# Substitutions in a nanobody against an IS200-like transposase

The target is a transposase IS200-like domain-containing protein from Eubacteriales.

Target sequence: MDKERELPQRKRLRLQNFNYSSSGAYFITICTKDRKILFSPVGADSISARMVERTFFETIQQYDGVDSPIYVVMPNHFHAIITISRADMESAPTVSEIVQAFKRYSTVEYVKMVKEGKLPSFDKQIWQRSFYDHVIRNRDDYNEIYKYIYENPMKWKFDQLYTEE

Starting nanobody: ELQLVESGGGLVQAGGSLTVSCAASGFIFSSNSIGWSRQAPGKERELVAAIIISNIPIYADTVKGRFTISRDNAKNTLYLQMNSLKPEDTAMYYCAKATGGFLDVPDYWGQGTQVTVSG

Modelled complex:
């Protein structure tokens, strides 16, 4: 079995002392509109992929008690584990609030880069309106999802998720 | 021969419930990502729910809390229980699979089953 390693810029956080009964951990997926290839098919070296990564970290930093132990920017979708600690905050954001903020900020940044001539224009929107989530209930669930996100770039070429341009 | 055969669609009143089923054959059911996509008239197909990583259900935010995906590996059957149905849920519902990957570009589709929500 011949697999390429994930690029080193991924966060590799150990989930220490996380209380699954009082805090939330969520696996989220956000897809580009029409599955357009907007980010490089290999790694995070593209300027659009790096912009998505930067915008994601800036978004979660706006919320106390919100973190992401792992994520991946794929050519036509984004996966992450998001943790929301209720014990650190009296009022925590919902996953939907975080996702909507991320979509808005990444769209604004993408438009700026199009205006600067760094990225090609897009038709109407970069993200599909909906997103997909799964509430992570225990450590085995977390470990399986973590591995899936970590391995996702290596599996891209065997997965018919490509859309041709 | 690989087959995905949907059934259980029909006409239902808003607020009602319906279960659609997908009978699968010709591949190792428990080792594939499998899920439901839907297409409303004039709209693009969208993933509604899937079971990935053999046992992890995921849901579109628009159906979370109303829809439940499940599978019976002994019967090679995928289910979608749809509760609190809305007219916006009216669509052709397709069963789909992807080998080893996420289901936004499946490697096989069924022929679909129509769900129509009136009222």
């Amino acid at each position: 079995m011949d697999k390429e390693r994930e690029l080193p810029q991924r966060k590799r956080l150990r989930l220490q002392n996380f209380n699954y009964s009082s805090s939330g951990a969520y696996f989220i997926t956000i897809c580009t509109k029409d599955r357009k290839i907007l980010f490089s098919p290999v790694g995070a070296d593209s300027i659009s992929a790096r912009m998505v990564e930067r915008t994601f970290f800036e978004t979660i930093q706006q919320y106390d008690g919100v973190d992401s132990p792992i994520y991946v920017v794929m050519p036509n979708h984004f996966h992450a584990i998001i943790t929301i600690s209720r014990a650190d905050m009296e009022s925590a954001p919902t996953v939907s609030e975080i996702v909507q903020a991320f979509k808005r900020y990444s769209t604004v940044e993408y438009v700026k880069m199009v205006k600067e001539g760094k990225l090609p224009s897009f038709d109407k929107q970069i993200w599909q309106r909906s997103f997909y989530d799964h509430v992570i209930r225990n450590r085995d669930d977390y470990n399986e999802i973590y591995k899936y996100i970590y391995e996702n770039p290596m599996k891209w070429k065997f997965d018919q998720l490509y859309t041709e341009e | 021969e690989l087959q995905l055969v949907e059934s259980g669609g029909g006409l239902v009143q808003a607020g009602g419930s319906l279960t659609v089923s997908c009978a699968a054959s010709g591949f190792i059911f428990s080792s594939n990502s499998i899920g439901w996509s839907r297409q409303a008239p004039g709209k693009e197909r969208e993933l509604v729910a899937a079971i990935i990583i053999s046992n992890i259900p995921i849901y579109a935010d628009t159906v979370k809390g109303r829809f439940t995906i499940s599978r019976d590996n002994a019967k090679n059957t995928l289910y979608l229980q749809m509760n609190s149905l809305k007219p916006e849920d009216t669509a052709m519902y397709y069963c789909a699979k992807a080998t080893g990957g996420f289901l936004d570009v499946p490697d096989y589709w069924g022929q679909g089953t129509q769900v129509t929500v009136s009222g």

All structures and binding outcomes here are computed, and none is measured. Numbering is sequential along each chain, and every substitution is in the binder.

The starting design lies along target residues 131 to 134, hydrogen-bonding through the backbone of its own Leu47, Pro57, Tyr59 and Asp61. Four CDR2 isoleucines, at 52, 53, 56 and 58, cover a largely hydrophobic patch around target Phe27, Ile145 and Tyr148. In CDR3, Phe102 rests on target Thr29 and His79, and Asp104 meets target Arg35. Framework Glu44 and Lys64 form salt bridges with target Lys33 and Asp133, respectively.

Trial 1. If isoleucine 58 and valine 105 both change to tyrosine, the nanobody is predicted to bind far worse. Ile58 sits against target Phe27, while Val105 only grazes target Arg35 and Asp159. The variant cannot be placed reliably. Crowding beside Phe27 is plausible, but either substitution could be responsible.

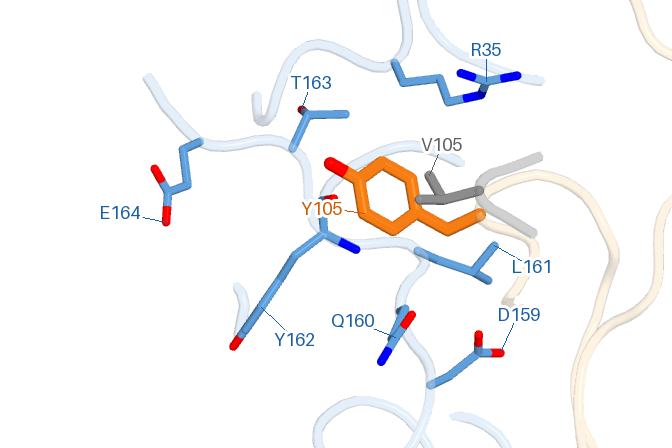
Valine 105 to tyrosine is overlaid on the earlier pose near target Arg35 and Asp159, with the old side chain gray, the new one orange and target residues blue. Only one of the repeated predictions is pictured each time, with dashes for its possible hydrogen bonds; the text goes by what most predictions agree on, which may be fewer bonds.

Trial 2. The variant with isoleucine 56 to serine and threonine 99 to leucine looks like a far worse binder in the model. Ile56 covers target His134 and Ile145, whereas Thr99 has no steady partner. No dependable pose emerges, though a small, polar serine may sacrifice useful hydrophobic contact.

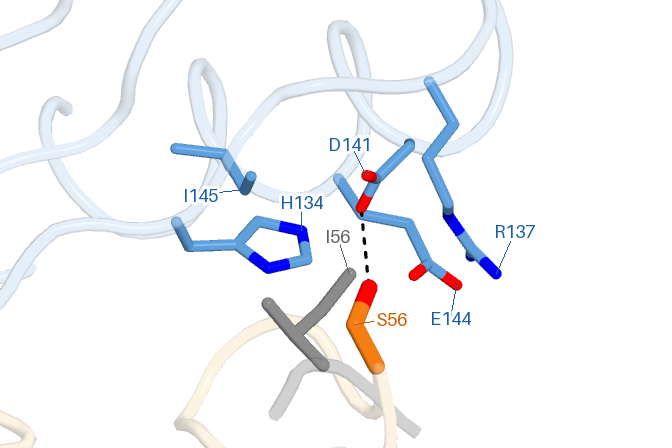
Isoleucine 56 to serine is shown with target His134, Glu144 and Ile145.

Trial 3. One would expect phenylalanine 102 to tryptophan, with valine 105 to glutamate, to weaken binding. The new pose is uncertain. The larger ring may fit poorly at target Thr29 and His79, or target Asp159 may repel the glutamate. The starting nanobody remains the working design.

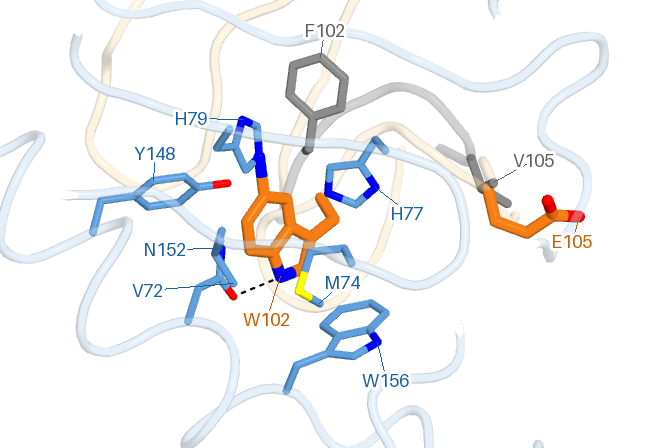
Phenylalanine 102 to tryptophan and valine 105 to glutamate appear with target His77, His79 and Trp156.

Trial 4. Isoleucine 58 to valine, with glycine 100 to lysine, looks like an improvement in predicted binding. Valine keeps the contact with target Phe27 despite being one carbon smaller. Gly100 only brushes target Lys155 and Asp159, but Lys100 settles against that aspartate, where its positive charge may help. Their separate effects are unknown, and both join the working design.

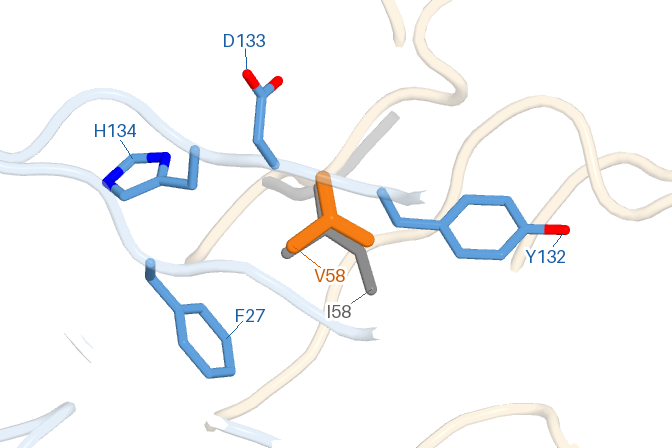
Isoleucine 58 to valine is shown with target Phe27 and Asp133.

Trial 5. The tyrosine 59 to histidine variant is computed to be a stronger binder than the working design. Both residues make the same backbone-to-backbone hydrogen bond with target Asp133, so the contacts do not explain the gain. His59 is carried forward.

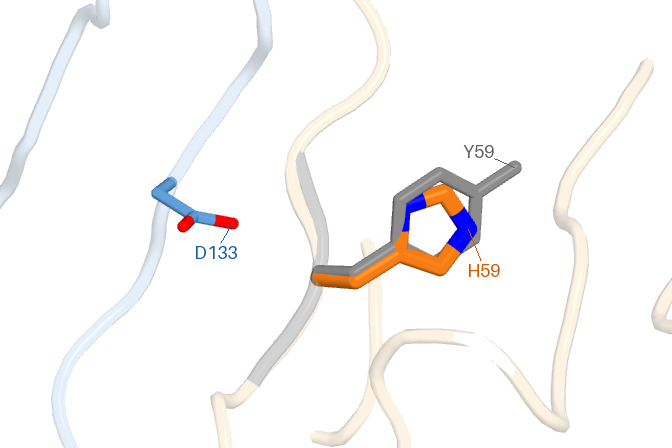
Tyrosine 59 to histidine is shown beside target Asp133.

Trial 6. Change asparagine 55 to arginine and aspartate 104 to tryptophan, and predicted binding falls sharply. Asn55 hardly reaches target Glu144, but Asp104 in the working design forms a salt bridge with target Arg35. Tryptophan cannot supply that charge pairing, a possible cause, although the double variant has no trustworthy pose. Neither substitution is kept.

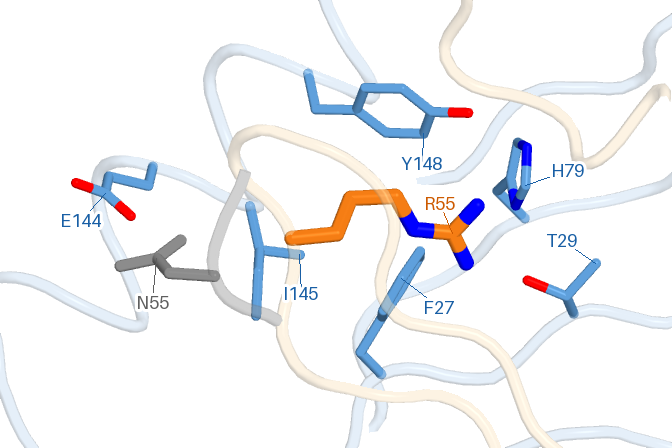
Asparagine 55 to arginine is overlaid on the earlier pose near target Glu144, Ile145 and Tyr148.

Trial 7. One would expect isoleucine 52 to leucine to give weaker binding than the working design. Leucine keeps target Phe27 and adds Tyr148, and binder Ile56 gains both contacts too. However, binder Ile53 loses target Ile145 and Tyr148. Moving a side-chain branch seems to rearrange the cluster unfavorably, so Ile52 stays.

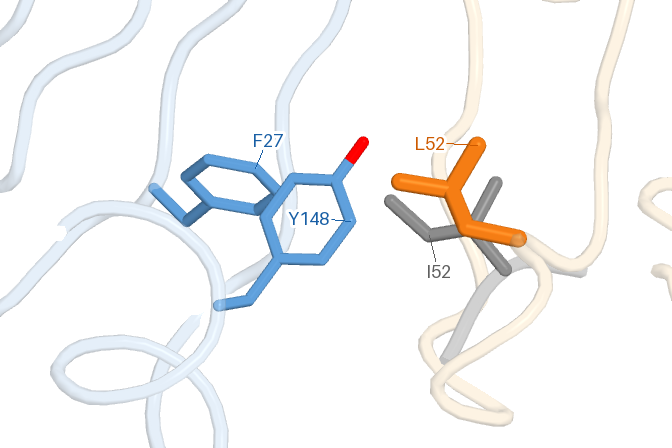
Isoleucine 52 to leucine is shown with target Phe27 and Tyr148.

Trial 8. Isoleucine 56 to leucine, with proline 57 to tyrosine, looks like a large step backward in the model. Both original residues lean on target His134, and Pro57 also hydrogen-bonds to it through the backbone. The variant finds no convincing placement. This stretch may need proline's rigidity, isoleucine's shape or both, and it stays unchanged.

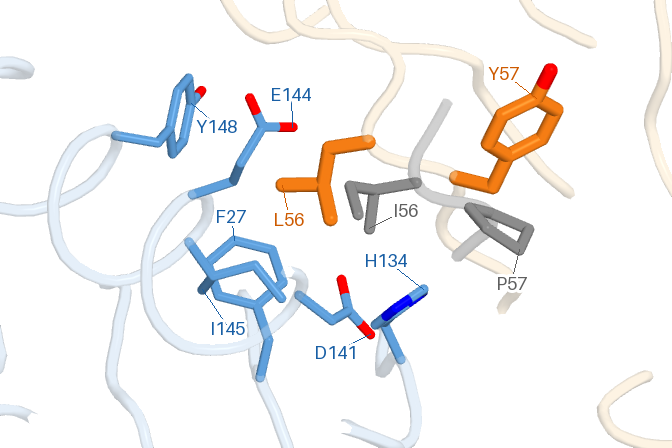
Isoleucine 56 to leucine and proline 57 to tyrosine appear with target His134 and Ile145.

Trial 9. The variant taking glycine 101 and aspartate 104 both to serine is predicted to be a weaker binder. Position 101 skims target Tyr148 either way. Ser104 makes a backbone hydrogen bond to target Arg35 but lacks aspartate's packing and salt bridge. That loss may matter, as may glycine's flexibility. Both substitutions are dropped.

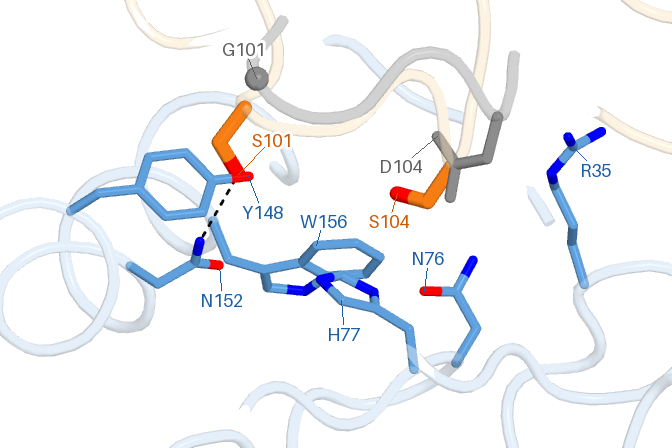
Aspartate 104 to serine and glycine 101 to serine appear with target Arg35 and Tyr148.

Trial 10. If asparagine 55 changes to aspartate and proline 57 to asparagine, modeled binding worsens. Asp55 loses a faint contact with target Glu144, perhaps through charge repulsion. Asn57 keeps the backbone bond to target His134 without proline's packing, and binder Ile53 slips off target Ile145. The working design stands.

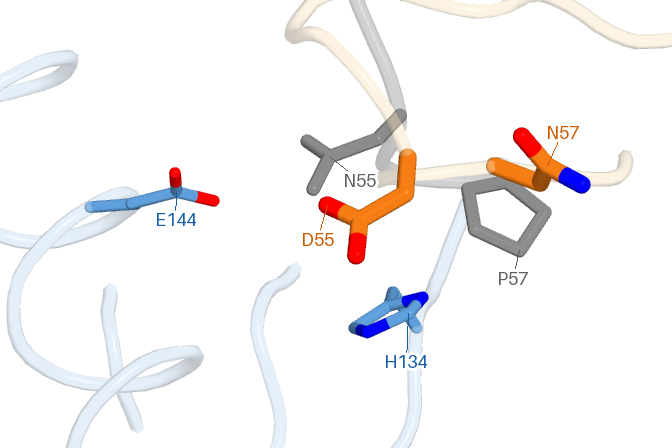
Proline 57 to asparagine and asparagine 55 to aspartate appear with target His134 and Glu144.

Trial 11. The phenylalanine 102 to histidine variant looks like a far worse binder in the prediction. In the working design, Phe102 lies on target Thr29, Cys31 and Tyr132. Histidine yields no reliable pose, suggesting that a smaller, more polar ring serves this surface poorly. Phe102 is retained.

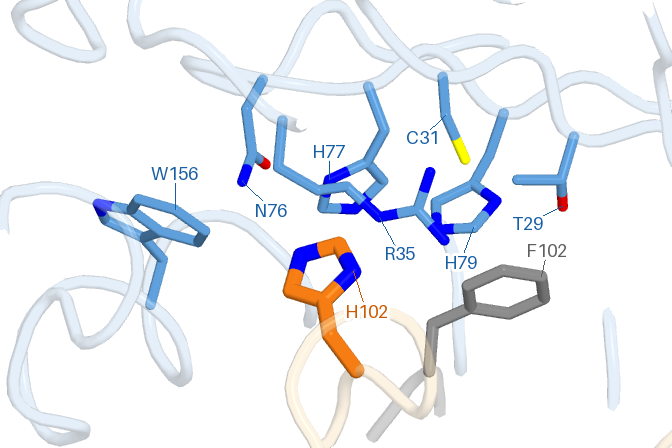
Phenylalanine 102 to histidine is overlaid on the earlier pose near target Thr29, Cys31 and His79.

Trial 12. One would expect histidine 59 to tyrosine, with lysine 100 to arginine, to loosen binding. The backbone bond from position 59 to target Asp133 persists, and Arg100 even adds a salt bridge to target Asp159. These contacts leave the decline unexplained, though undoing trial 5 plausibly contributes. His59 and Lys100 remain.

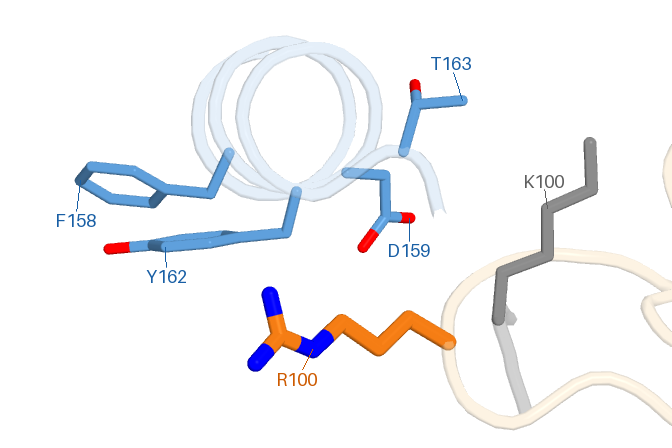
Lysine 100 to arginine is shown with target Phe158, Asp159 and Tyr162.

Trial 13. Phenylalanine 102 to tyrosine, with valine 105 to serine, looks like a setback for computed binding. The ring leaves target Thr29, Cys31 and Tyr132 for His77, Asn152 and Trp156, hydrogen-bonding to the backbones of the last two. Position 105 has no steady contact in either form. The hydroxyl may favor a less useful site, though the serine could also contribute. Neither is adopted.

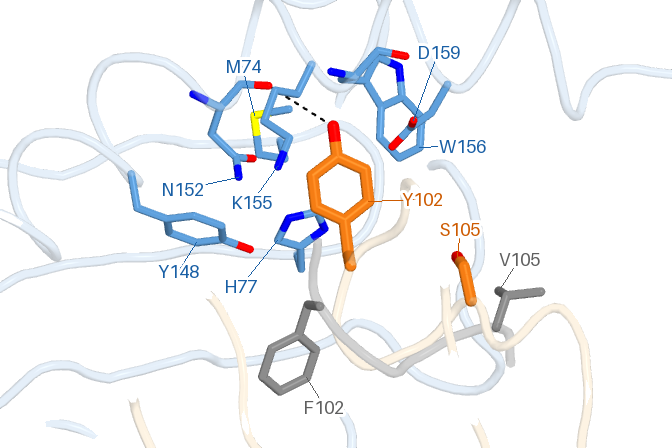
Phenylalanine 102 to tyrosine and valine 105 to serine appear with target His77, Asn152 and Trp156.

Trial 14. The variant with leucine 103 to phenylalanine and valine 105 to arginine is predicted to be a stronger binder. Neither old residue touches the target consistently. Phe103 now spans target Thr29, Cys31, His77, His79 and Tyr132, and its backbone bonds to target Arg35, which Arg105 merely grazes. Binder Asp104 trades its packing on Arg35 for target Trp156 and a backbone bond to target Asn76. The new ring seems the likelier contributor, but it is not tested alone. Both substitutions enter the working design.

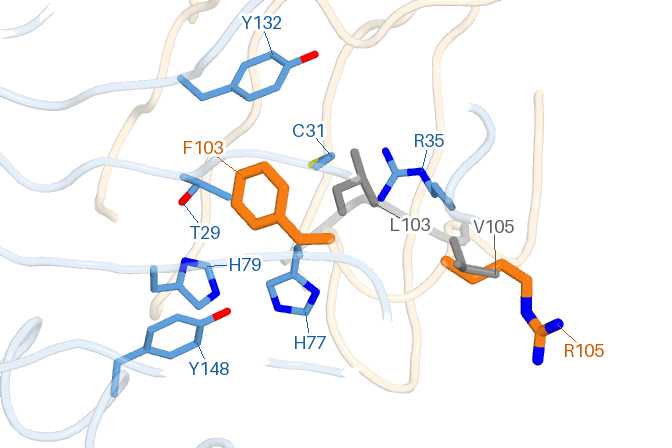
Leucine 103 to phenylalanine and valine 105 to arginine appear with target Cys31, Arg35 and Tyr132, the old binder overlaid on the new pose.

Trial 15. If isoleucine 53 changes to glycine and lysine 100 to tyrosine, the nanobody is expected to bind about equally well. Glycine gives up target Ile145 and Tyr148, while Tyr100 reaches target Lys155 as well as Asp159. Binder Ser54 gains a hydrogen bond to target Glu144, binder Ile56 moves from target His134 to Phe27 and Glu144, and binder Phe103 loses target Thr29 and His77. Gains and losses may cancel, and the working design is unchanged.

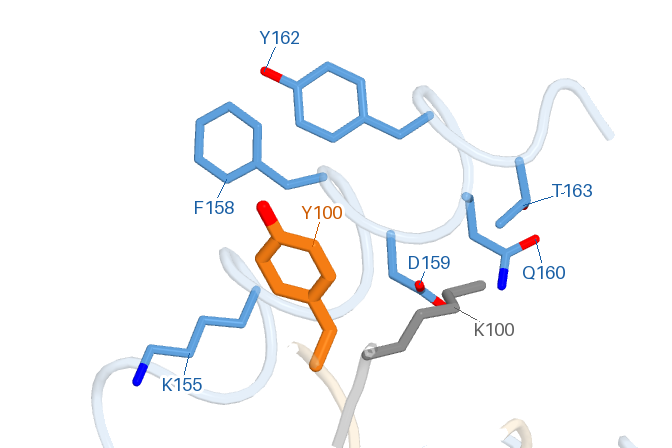
Lysine 100 to tyrosine is shown with target Lys155 and Asp159.

The best design overall comes from trial 14 and carries Val58, His59, Lys100, Phe103 and Arg105. It is predicted to bind far better than the start, with moderate confidence in its modeled interface.

Final sequence: ELQLVESGGGLVQAGGSLTVSCAASGFIFSSNSIGWSRQAPGKERELVAAIIISNIPVHADTVKGRFTISRDNAKNTLYLQMNSLKPEDTAMYYCAKATKGFFDRPDYWGQGTQVTVSG

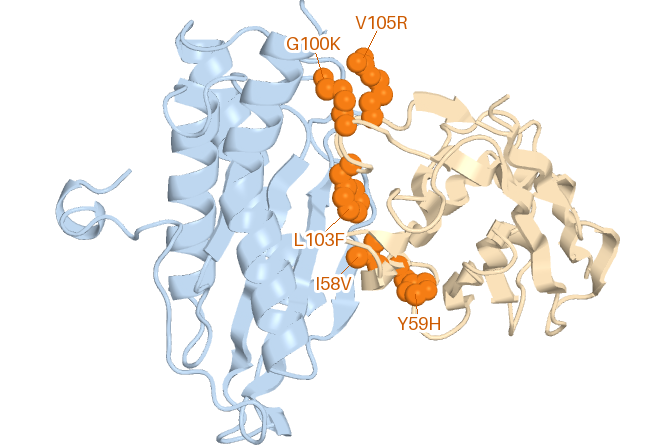
The whole final complex shows the target in pale blue and the binder in pale orange, with side chains that differ from the start as orange spheres.

Against this target, the predictions favor backbone hydrogen bonds along its residues 131 to 134, supported by salt bridges from binder Glu44 and Lys64. They favor branched hydrophobic side chains at binder positions 52, 56 and 58 over the target's Phe27, Ile145 and Tyr148 patch, with proline at 57 and histidine at 59. Binder positions 53 and 100 seem more adaptable, at least when changed together.

In CDR3, the favored arrangement has phenylalanines at 102 and 103, the second covering the surface around target Cys31 and Tyr132 while the first bonds through its backbone to target Arg35. Binder Lys100 lies against target Asp159, and binder Asp104 hydrogen-bonds to target Asn76 and His77. The predictions argue against leucine at binder position 52 and histidine at 102. Less directly, paired substitutions caution against enlarging 58 or 102 and against replacing Ile56, Pro57 or Asp104.